Pairing a minibinder with the edge strand of a UspA domain

An exposed β-strand poses a double problem: a partner must satisfy its backbone hydrogen bonds while fitting among the side chains on both of its faces. Here the strand belongs to a bacterial UspA domain-containing protein, and the partner is an 80-residue minibinder. Every structure and outcome below is a computed view of the interface, not a laboratory measurement.

Target sequence: MKILLPVDGSEHALRAARHVAAMGEYLAGPPTVLLLNVQPPVASGLVRRFLSQEALDGYYRDEARAALEPVETILAASGMRAESHVVVGDIAATIAEFAASHGCDQIVMGTRGLGGVKGALLGSVASEVLHLADRPVLLVK

Starting binder: GKNFYYKAVVTNTKGEEQVFDLKNLDEVLDLFEDFKDDDVYITIYVYDVDATDGIPDSTVAGRDMELMEEILEMLEKMNQ

Folding the sequences together gives this model.
């Protein structure tokens, strides 16, 4: 069993991680968990004009670490094997493509993420992943 | 533990949707059997009977009904 767990630094991502950690008791064999943080590209031409590629890569790395570290801690405490990945790209498309290219059996993610509206049923990233993914998606509240 | 009921939305390749209200997991599995030979995308909304906010406890969506069944069975066991 290979599970893709997208993480964005939100409380919803932490709850999804705890759900994945709990799944371990109910799976036939030990799962492999791929953690994925997708960083939207910095698109401003002005910003890119004044930043080196090294500075930009450092920014992406630091943002990714902040999102990934709390989830890595949750999964390590559960004894699950996790692999962390960072990709710069469109968030939902990258999630769907990553699941396919890495042979993930399912995607587990929060119903909402960063910027979610309290009371809304479905975040924009989750909605778009449902449209794009060719693997089963489990959304957790 | 939680007790669940379900809503299924079945979407064909033309984007046409059928909606089903389902009382239990056995009815979801019957629905999967009914659509097993069709090219459909299925979204299963899993509702806690005792919840009052109208928000699904979880959602399982995809085309692979065998994997979706495994996920739904696991969710029941986790929330007994």
């Amino acid at each position: 069993m290979k599970i893709l767990l997208p993480v964005d630094g939100s409380e919803h991502a932490l709850r999804a991680a705890r759900h994945v950690a709990a799944m371990g008791e109910y799976l036939a064999g030990p799962p492999t968990v791929l953690l994925l943080n997708v960083q939207p590209p910095v698109a401003s031409g002005l910003v890119r004009r004044f930043l080196s590629q090294e500075a930009l890569d450092g920014y992406y790395r630091d943002e990714a670490r902040a999102a990934l570290e709390p989830v890595e801690t949750i999964l390590a405490a559960s004894g699950m094997r996790a692999e962390s990945h960072v990709v710069v790209g469109d968030i939902a498309a990258t999630i769907a493509e990553f699941a396919a290219s890495h042979g993930c059996d399912q995607i587990v993610m929060g119903t909402r993420g960063l910027g979610g509206v309290k009371g809304a049923l479905l975040g924009s990233v989750a909605s778009e992943v449902l449209h794009l993914a060719d693997r089963p998606v489990l959304l957790v509240k | 533990g939680k007790n669940f009921y379900y809503k299924a939305v079945v979407t064909n390749t033309k984007g046409e949707e059928q909606v089903f209200d389902l009382k239990n997991l056995d009815e979801v599995l019957d629905l999967f059997e009914d659509f097993k030979d069709d090219d459909v995308y299925i979204t299963i909304y899993v509702y806690d009977v005792d919840a009052t906010d109208g928000i699904p406890d979880s959602t399982v969506a995809g085309r692979d009904m065998e994997l979706m069944e495994e996920i739904l069975e696991m969710l029941e066991k986790m929330n007994q």

Binder D57, T59 and A61, on strand 4, pair with the backbone of target K141, L139 and V137. The binder's second helix lies alongside, reaching from target P136 to the target helix bearing H19, A22, M23 and Y26. Each step mutates the best design so far, the incumbent, and is compared with it. Mutations carry forward only where stated.

Step 1 is D64F+M68D. Binder loop residue D64 grazes target P136, and helical M68 rests against it. The pair is expected to reduce affinity sharply, and no reliable pose emerges. A charge beside the nonpolar proline ring may be costly, though either mutation could be responsible.

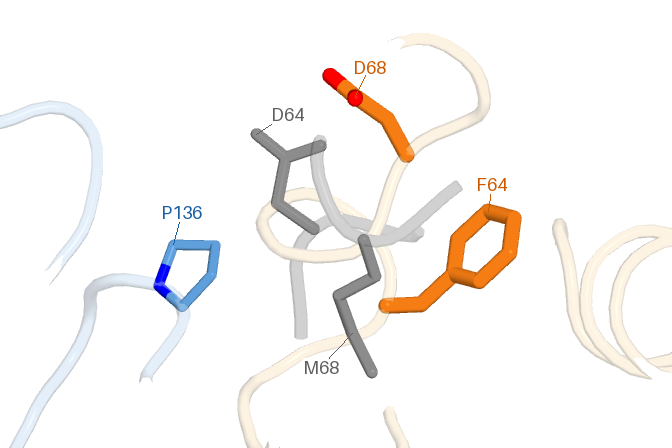
D64F+M68D is overlaid on the earlier pose near target P136, with old side chains gray, new ones orange and target residues blue. Each close-up shows one of several predicted models, with close polar atoms joined by dashes; the text counts only contacts that most of the models share.

Step 2, G62I+M78E, changes a strand glycine that skims target P136 and a helical methionine nestled among target H19, A22, M23 and Y26. Binding is predicted to be severely impaired, with no dependable pose. Glutamate may suit that largely nonpolar patch poorly, or isoleucine may crowd the strand.

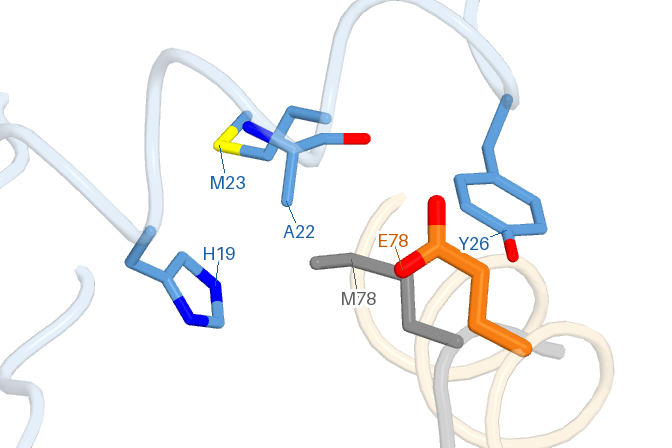
M78E is overlaid on the earlier pose beside target H19, A22, M23 and Y26.

In step 3, D64R+L67M, both old residues meet target P136, the aspartate only lightly. A large loss of affinity is expected. The complex cannot be modelled with confidence, so the cause remains open.

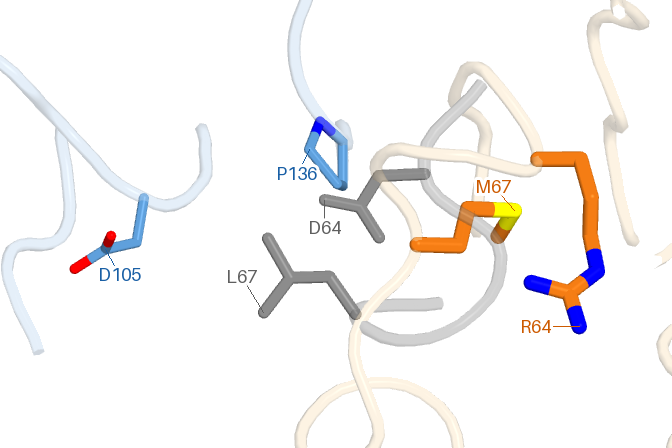
D64R+L67M appears with target D105 and P136.

Step 4 applies T59Y+A61L to the residues paired with target L139 and V137. This is predicted to impair binding greatly. No trustworthy pose results, perhaps because the larger side chains hold the backbones apart.

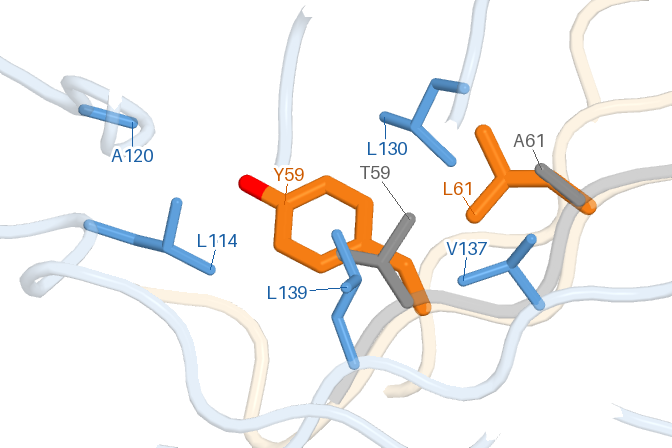
T59Y+A61L is shown among target L114, A120, L130, V137 and L139.

Step 5 is T59V alone, at the threonine that both pairs with and leans on target L139. It is expected to enhance affinity greatly, and the variant becomes the incumbent. Valine keeps both contacts. Exchanging a hydroxyl for a methyl preserves the β-branched shape that favors strands, while probably making burial against leucine easier.

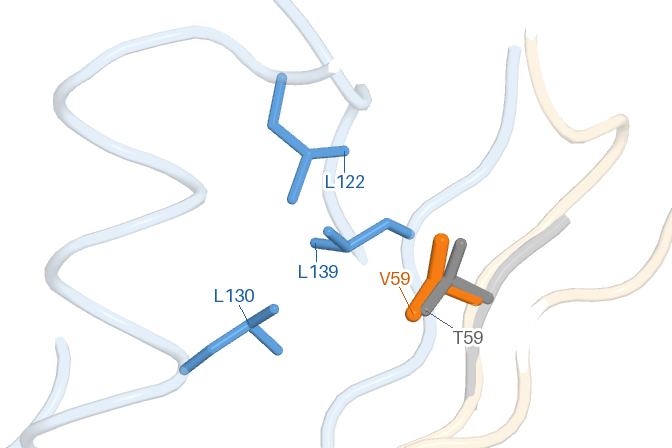
T59V is shown with target L122, L130 and L139.

Step 6, V59G+I71M, alters that valine and a helical isoleucine lying against target Q106 and L138. Predicted affinity falls steeply. Binder M71 retains those neighbors and adds target P136, while G59 keeps only the backbone bond to target L139. Lost packing and a more flexible strand are plausible causes, although methionine may contribute.

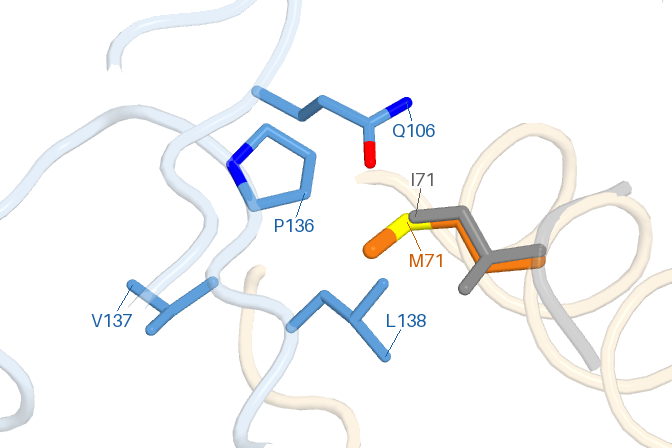
I71M appears beside target Q106, P136, V137 and L138.

Step 7 is V59I+L67I, where valine contacts target L139 and leucine contacts target D105 and P136. The pair is predicted to improve binding and is carried forward. These contacts persist, and binder D64 and M68 settle against target P136, although binder I55 eases away from target K141. Slightly more bulk on the strand and a reshaped helix surface may fit better, but their shares cannot be separated.

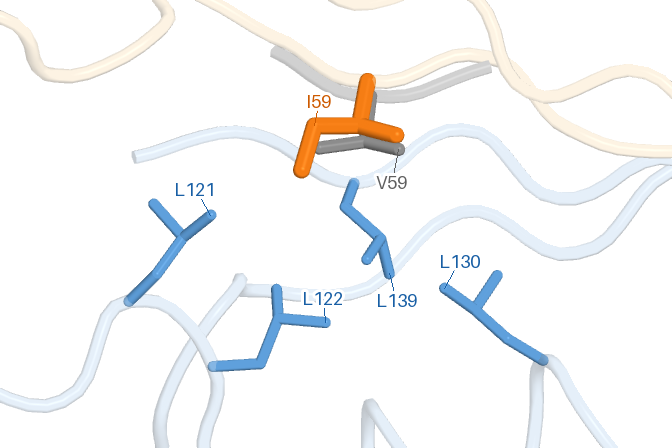
V59I is shown among target L121, L122, L130 and L139.

In step 8, I59T+M68Q replaces side chains touching target L139 and P136, respectively. Affinity is expected to drop sharply, and the pose becomes uncertain. Both mutations add polarity at nonpolar contacts, and step 5 already suggests a penalty for threonine.

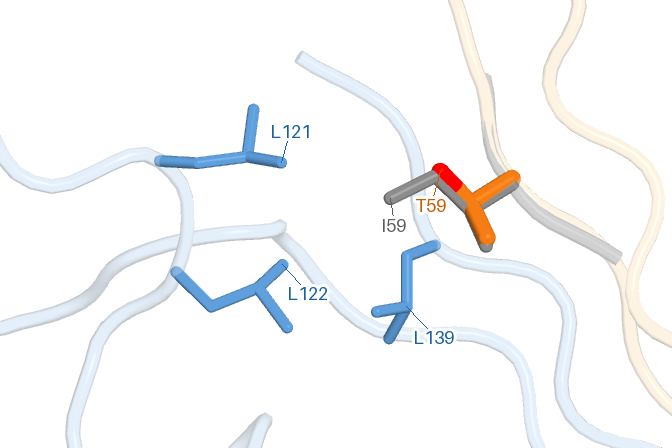
I59T is overlaid on the earlier pose with target L121, L122 and L139.

Step 9, I55T+V60L, changes two marginal contacts, the isoleucine near target L121 and K141 and the valine near target V137 and L138. Predicted binding is essentially unchanged. Threonine hydrogen-bonds to target K141 and leucine reaches target L138, so added contacts need not bring a net gain.

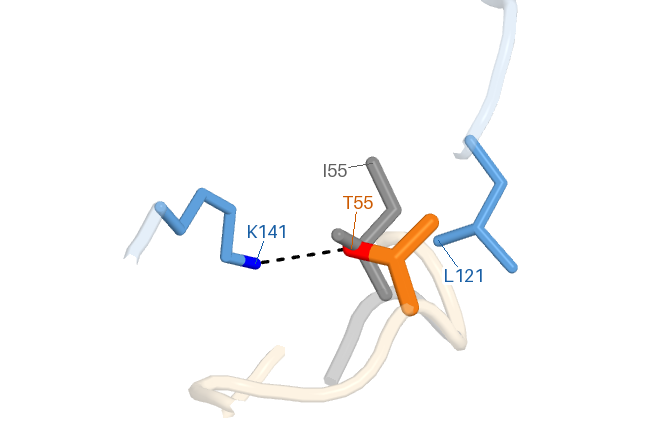
I55T appears with target L121 and K141.

Step 10 is Y45V+I71T. The tyrosine, on strand 3, brushes target L121, and the isoleucine meets target Q106 and L138. The pair is expected to reduce affinity. Valine makes no lasting contact, while threonine hydrogen-bonds to target Q106 and still touches L138. Binder M68 and L75 lose their packing, suggesting that the polar bond does not compensate for a looser helix.

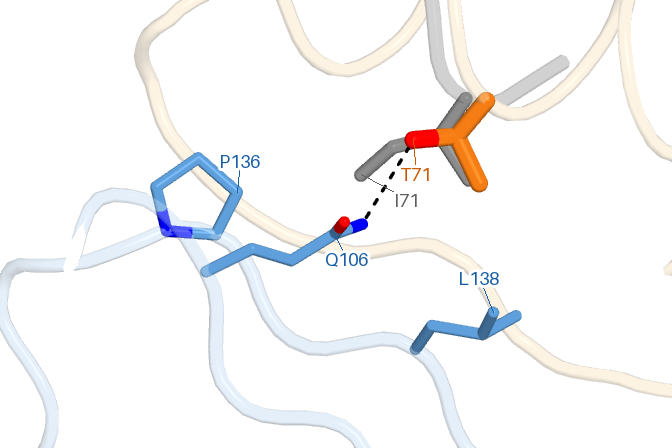
I71T is shown beside target Q106, P136 and L138.

Step 11, I59M+L75H, replaces side chains resting on target L139 and L138. It is predicted to impair binding severely. Methionine keeps the pairing and also reaches target L130, whereas histidine leaves target L138 and only skims H19. Losing β-branching on the strand or adding polarity on the helix could each be costly.

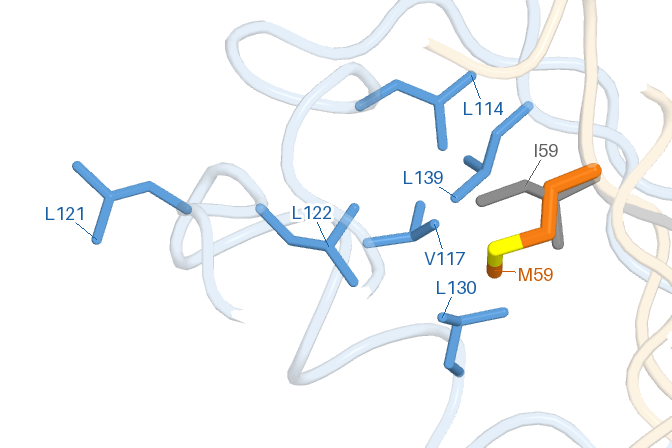
I59M appears among target L114, V117, L121, L122, L130 and L139.

Step 12, D38E+A51D, concerns two loop residues with no persistent target contact. Expected affinity stays about level. Binder D51 forms a salt bridge with target K141, which may add little because binder D53 already engages that lysine.

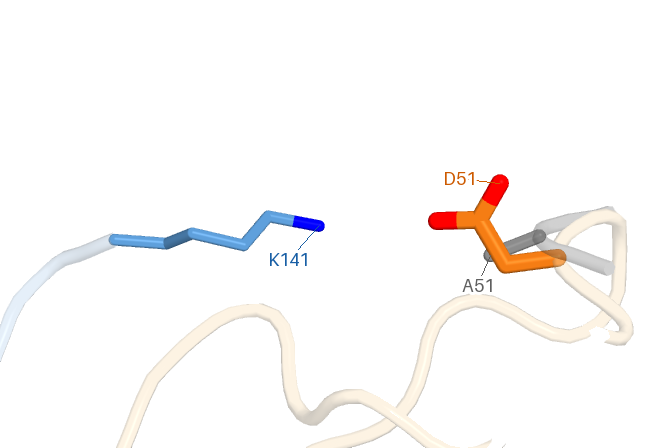
A51D is shown with target K141.

In step 13, P56D+I59W changes a loop proline against target L121 and the isoleucine against target L139. Much weaker binding is predicted, without a reliable pose. Tryptophan may be too large for the paired strands, and aspartate is a poor chemical match for leucine.

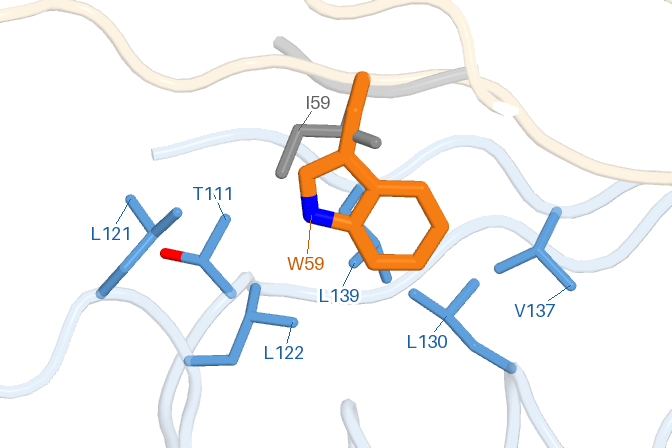
I59W is overlaid on the earlier pose among target T111, L121, L122, L130, V137 and L139.

Step 14, L75V, shortens a helical side chain touching target L138. No appreciable change in affinity is expected. Valine holds the contact and binder M74 gains target Y26 and L27, so the helix appears to accommodate the smaller group.

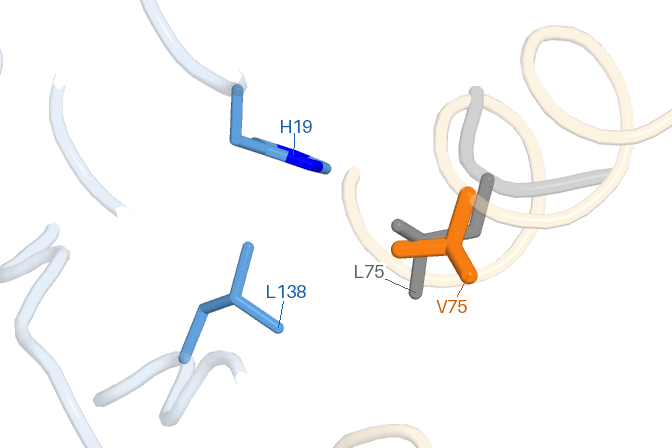
L75V appears beside target H19 and L138.

Step 15 is K77L, at a lysine lying against target Y26. Predicted binding is much the same. Leucine meets the same tyrosine, presumably doing what the hydrocarbon stem of lysine already does.

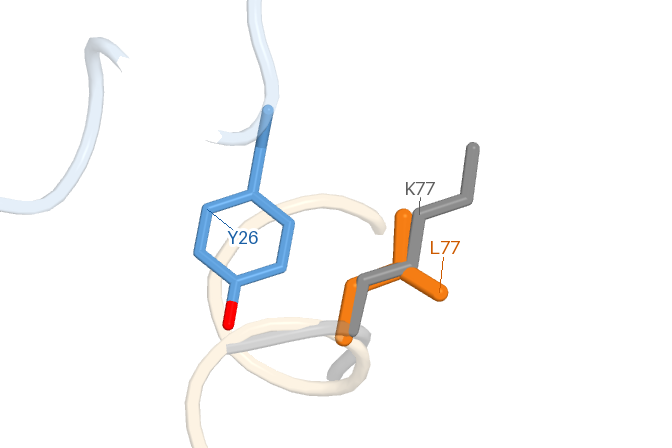
K77L is shown with target Y26.

Step 16, S58Y+L75I, changes a strand serine that scarcely reaches target L138 and L139, along with the leucine on target L138. It is expected to enhance affinity, and both mutations join the incumbent. Tyrosine spreads across target H19, L138 and V140, while isoleucine makes only glancing contact. Binder D57 also gains a salt bridge to target K141. The ring probably fills space that serine leaves empty, though it is not tested alone.

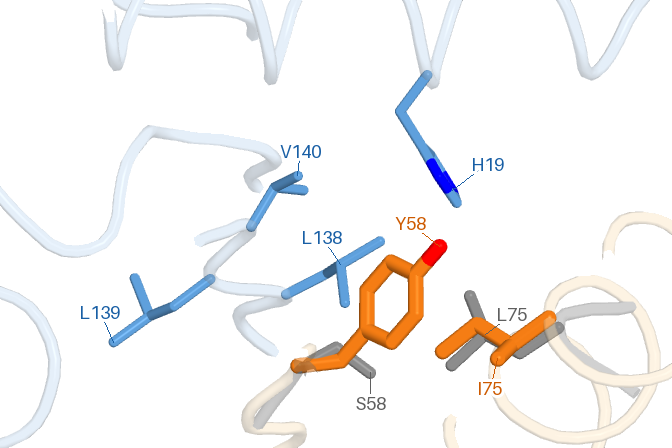
S58Y+L75I appears with target H19, L138, L139 and V140.

Step 17 is M68V+I71W, with methionine on target P136 and isoleucine on target Q106 and L138. The prediction is a large reduction in affinity. Tryptophan adds target M23 and V108 and a hydrogen bond to Q106, but valine disengages, and binder D64 and I67 lose target P136 and D105, respectively. The bulky ring may lever the start of the helix away, or valine may be too short to hold it.

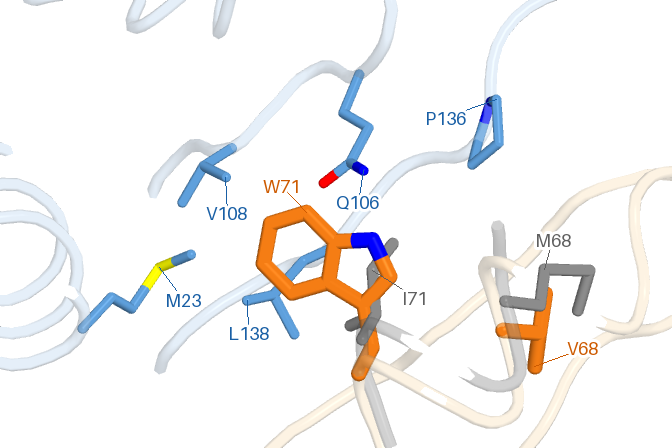
M68V+I71W is shown among target M23, Q106, V108, P136 and L138.

Step 18, D57W+M78Y, replaces the aspartate bridging to target K141 and the methionine against the target helix. It is predicted to impair binding. Tryptophan keeps the backbone bond and lies along the lysine without a salt bridge, while tyrosine retains only target A22. Either loss could account for the result.

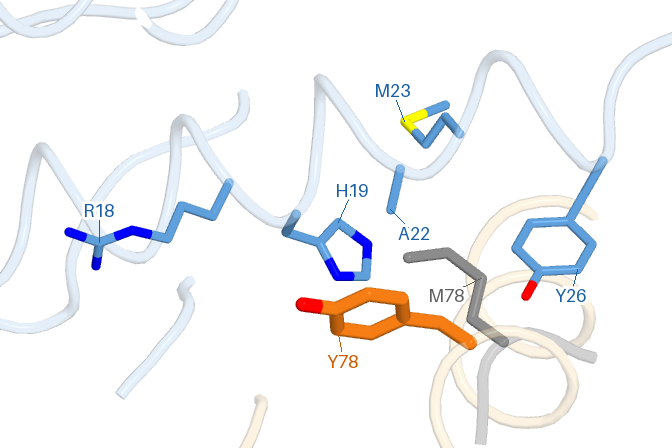
M78Y appears beside target R18, H19, A22, M23 and Y26.

In step 19, Y58F+M68I alters the ring on target H19, L138 and V140 and the methionine on target P136. Expected affinity hardly moves. Phenylalanine keeps the ring's contacts, suggesting that the hydroxyl is dispensable, while isoleucine only grazes the proline and nearby packing loosens.

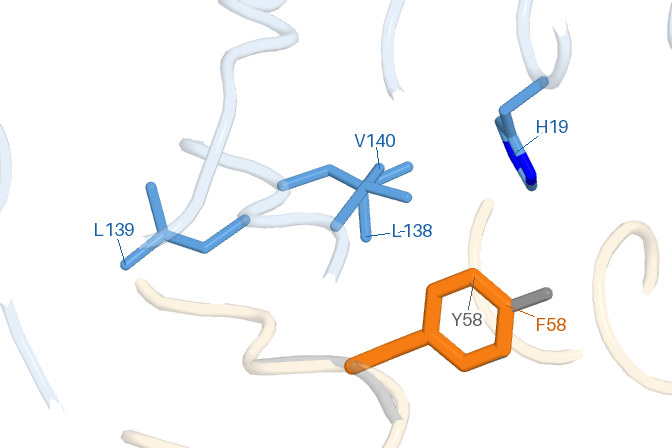
Y58F is shown with target H19, L138, L139 and V140.

The best design is the incumbent from step 16, which differs from the start by S58Y+T59I+L67I+L75I. Its interface is confidently modelled, and its predicted binding is far stronger than that of the starting binder.

Final binder: GKNFYYKAVVTNTKGEEQVFDLKNLDEVLDLFEDFKDDDVYITIYVYDVDATDGIPDYIVAGRDMEIMEEILEMIEKMNQ

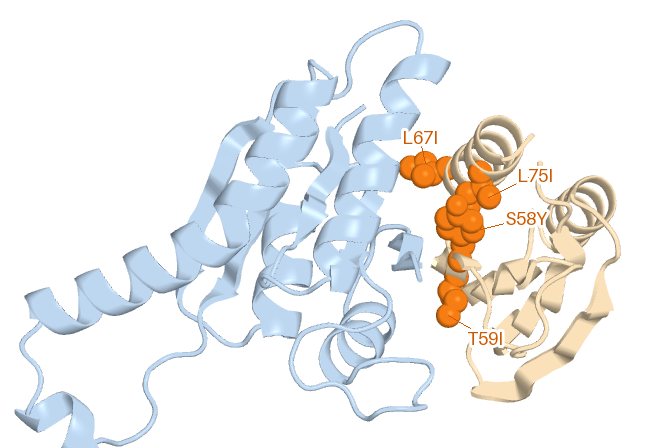
The final complex has the target in pale blue and the binder in pale orange, with side chains that differ from the start as orange spheres.

The predictions favor a binder that pairs with the target strand through positions 57, 59 and 61 and covers both of its faces. The clearest preference is for a nonpolar, β-branched valine or isoleucine at 59, against target L139. An aromatic ring at 58 appears to suit the opposite face, by target H19, L138 and V140. Along the binder helix, the favored design has isoleucines at 67 and 71 and methionines at 68 and 78, while 75 and 77 tolerate aliphatic replacements. Binder aspartates at 53 and 57 complement target K141, and further polar partners for it bring no predicted gain.

The main things to avoid, judged mostly from paired mutations, are glycine, threonine, methionine or an aromatic residue at 59, polar groups at 68, 71, 75 or 78, and large rings at 71 or 78.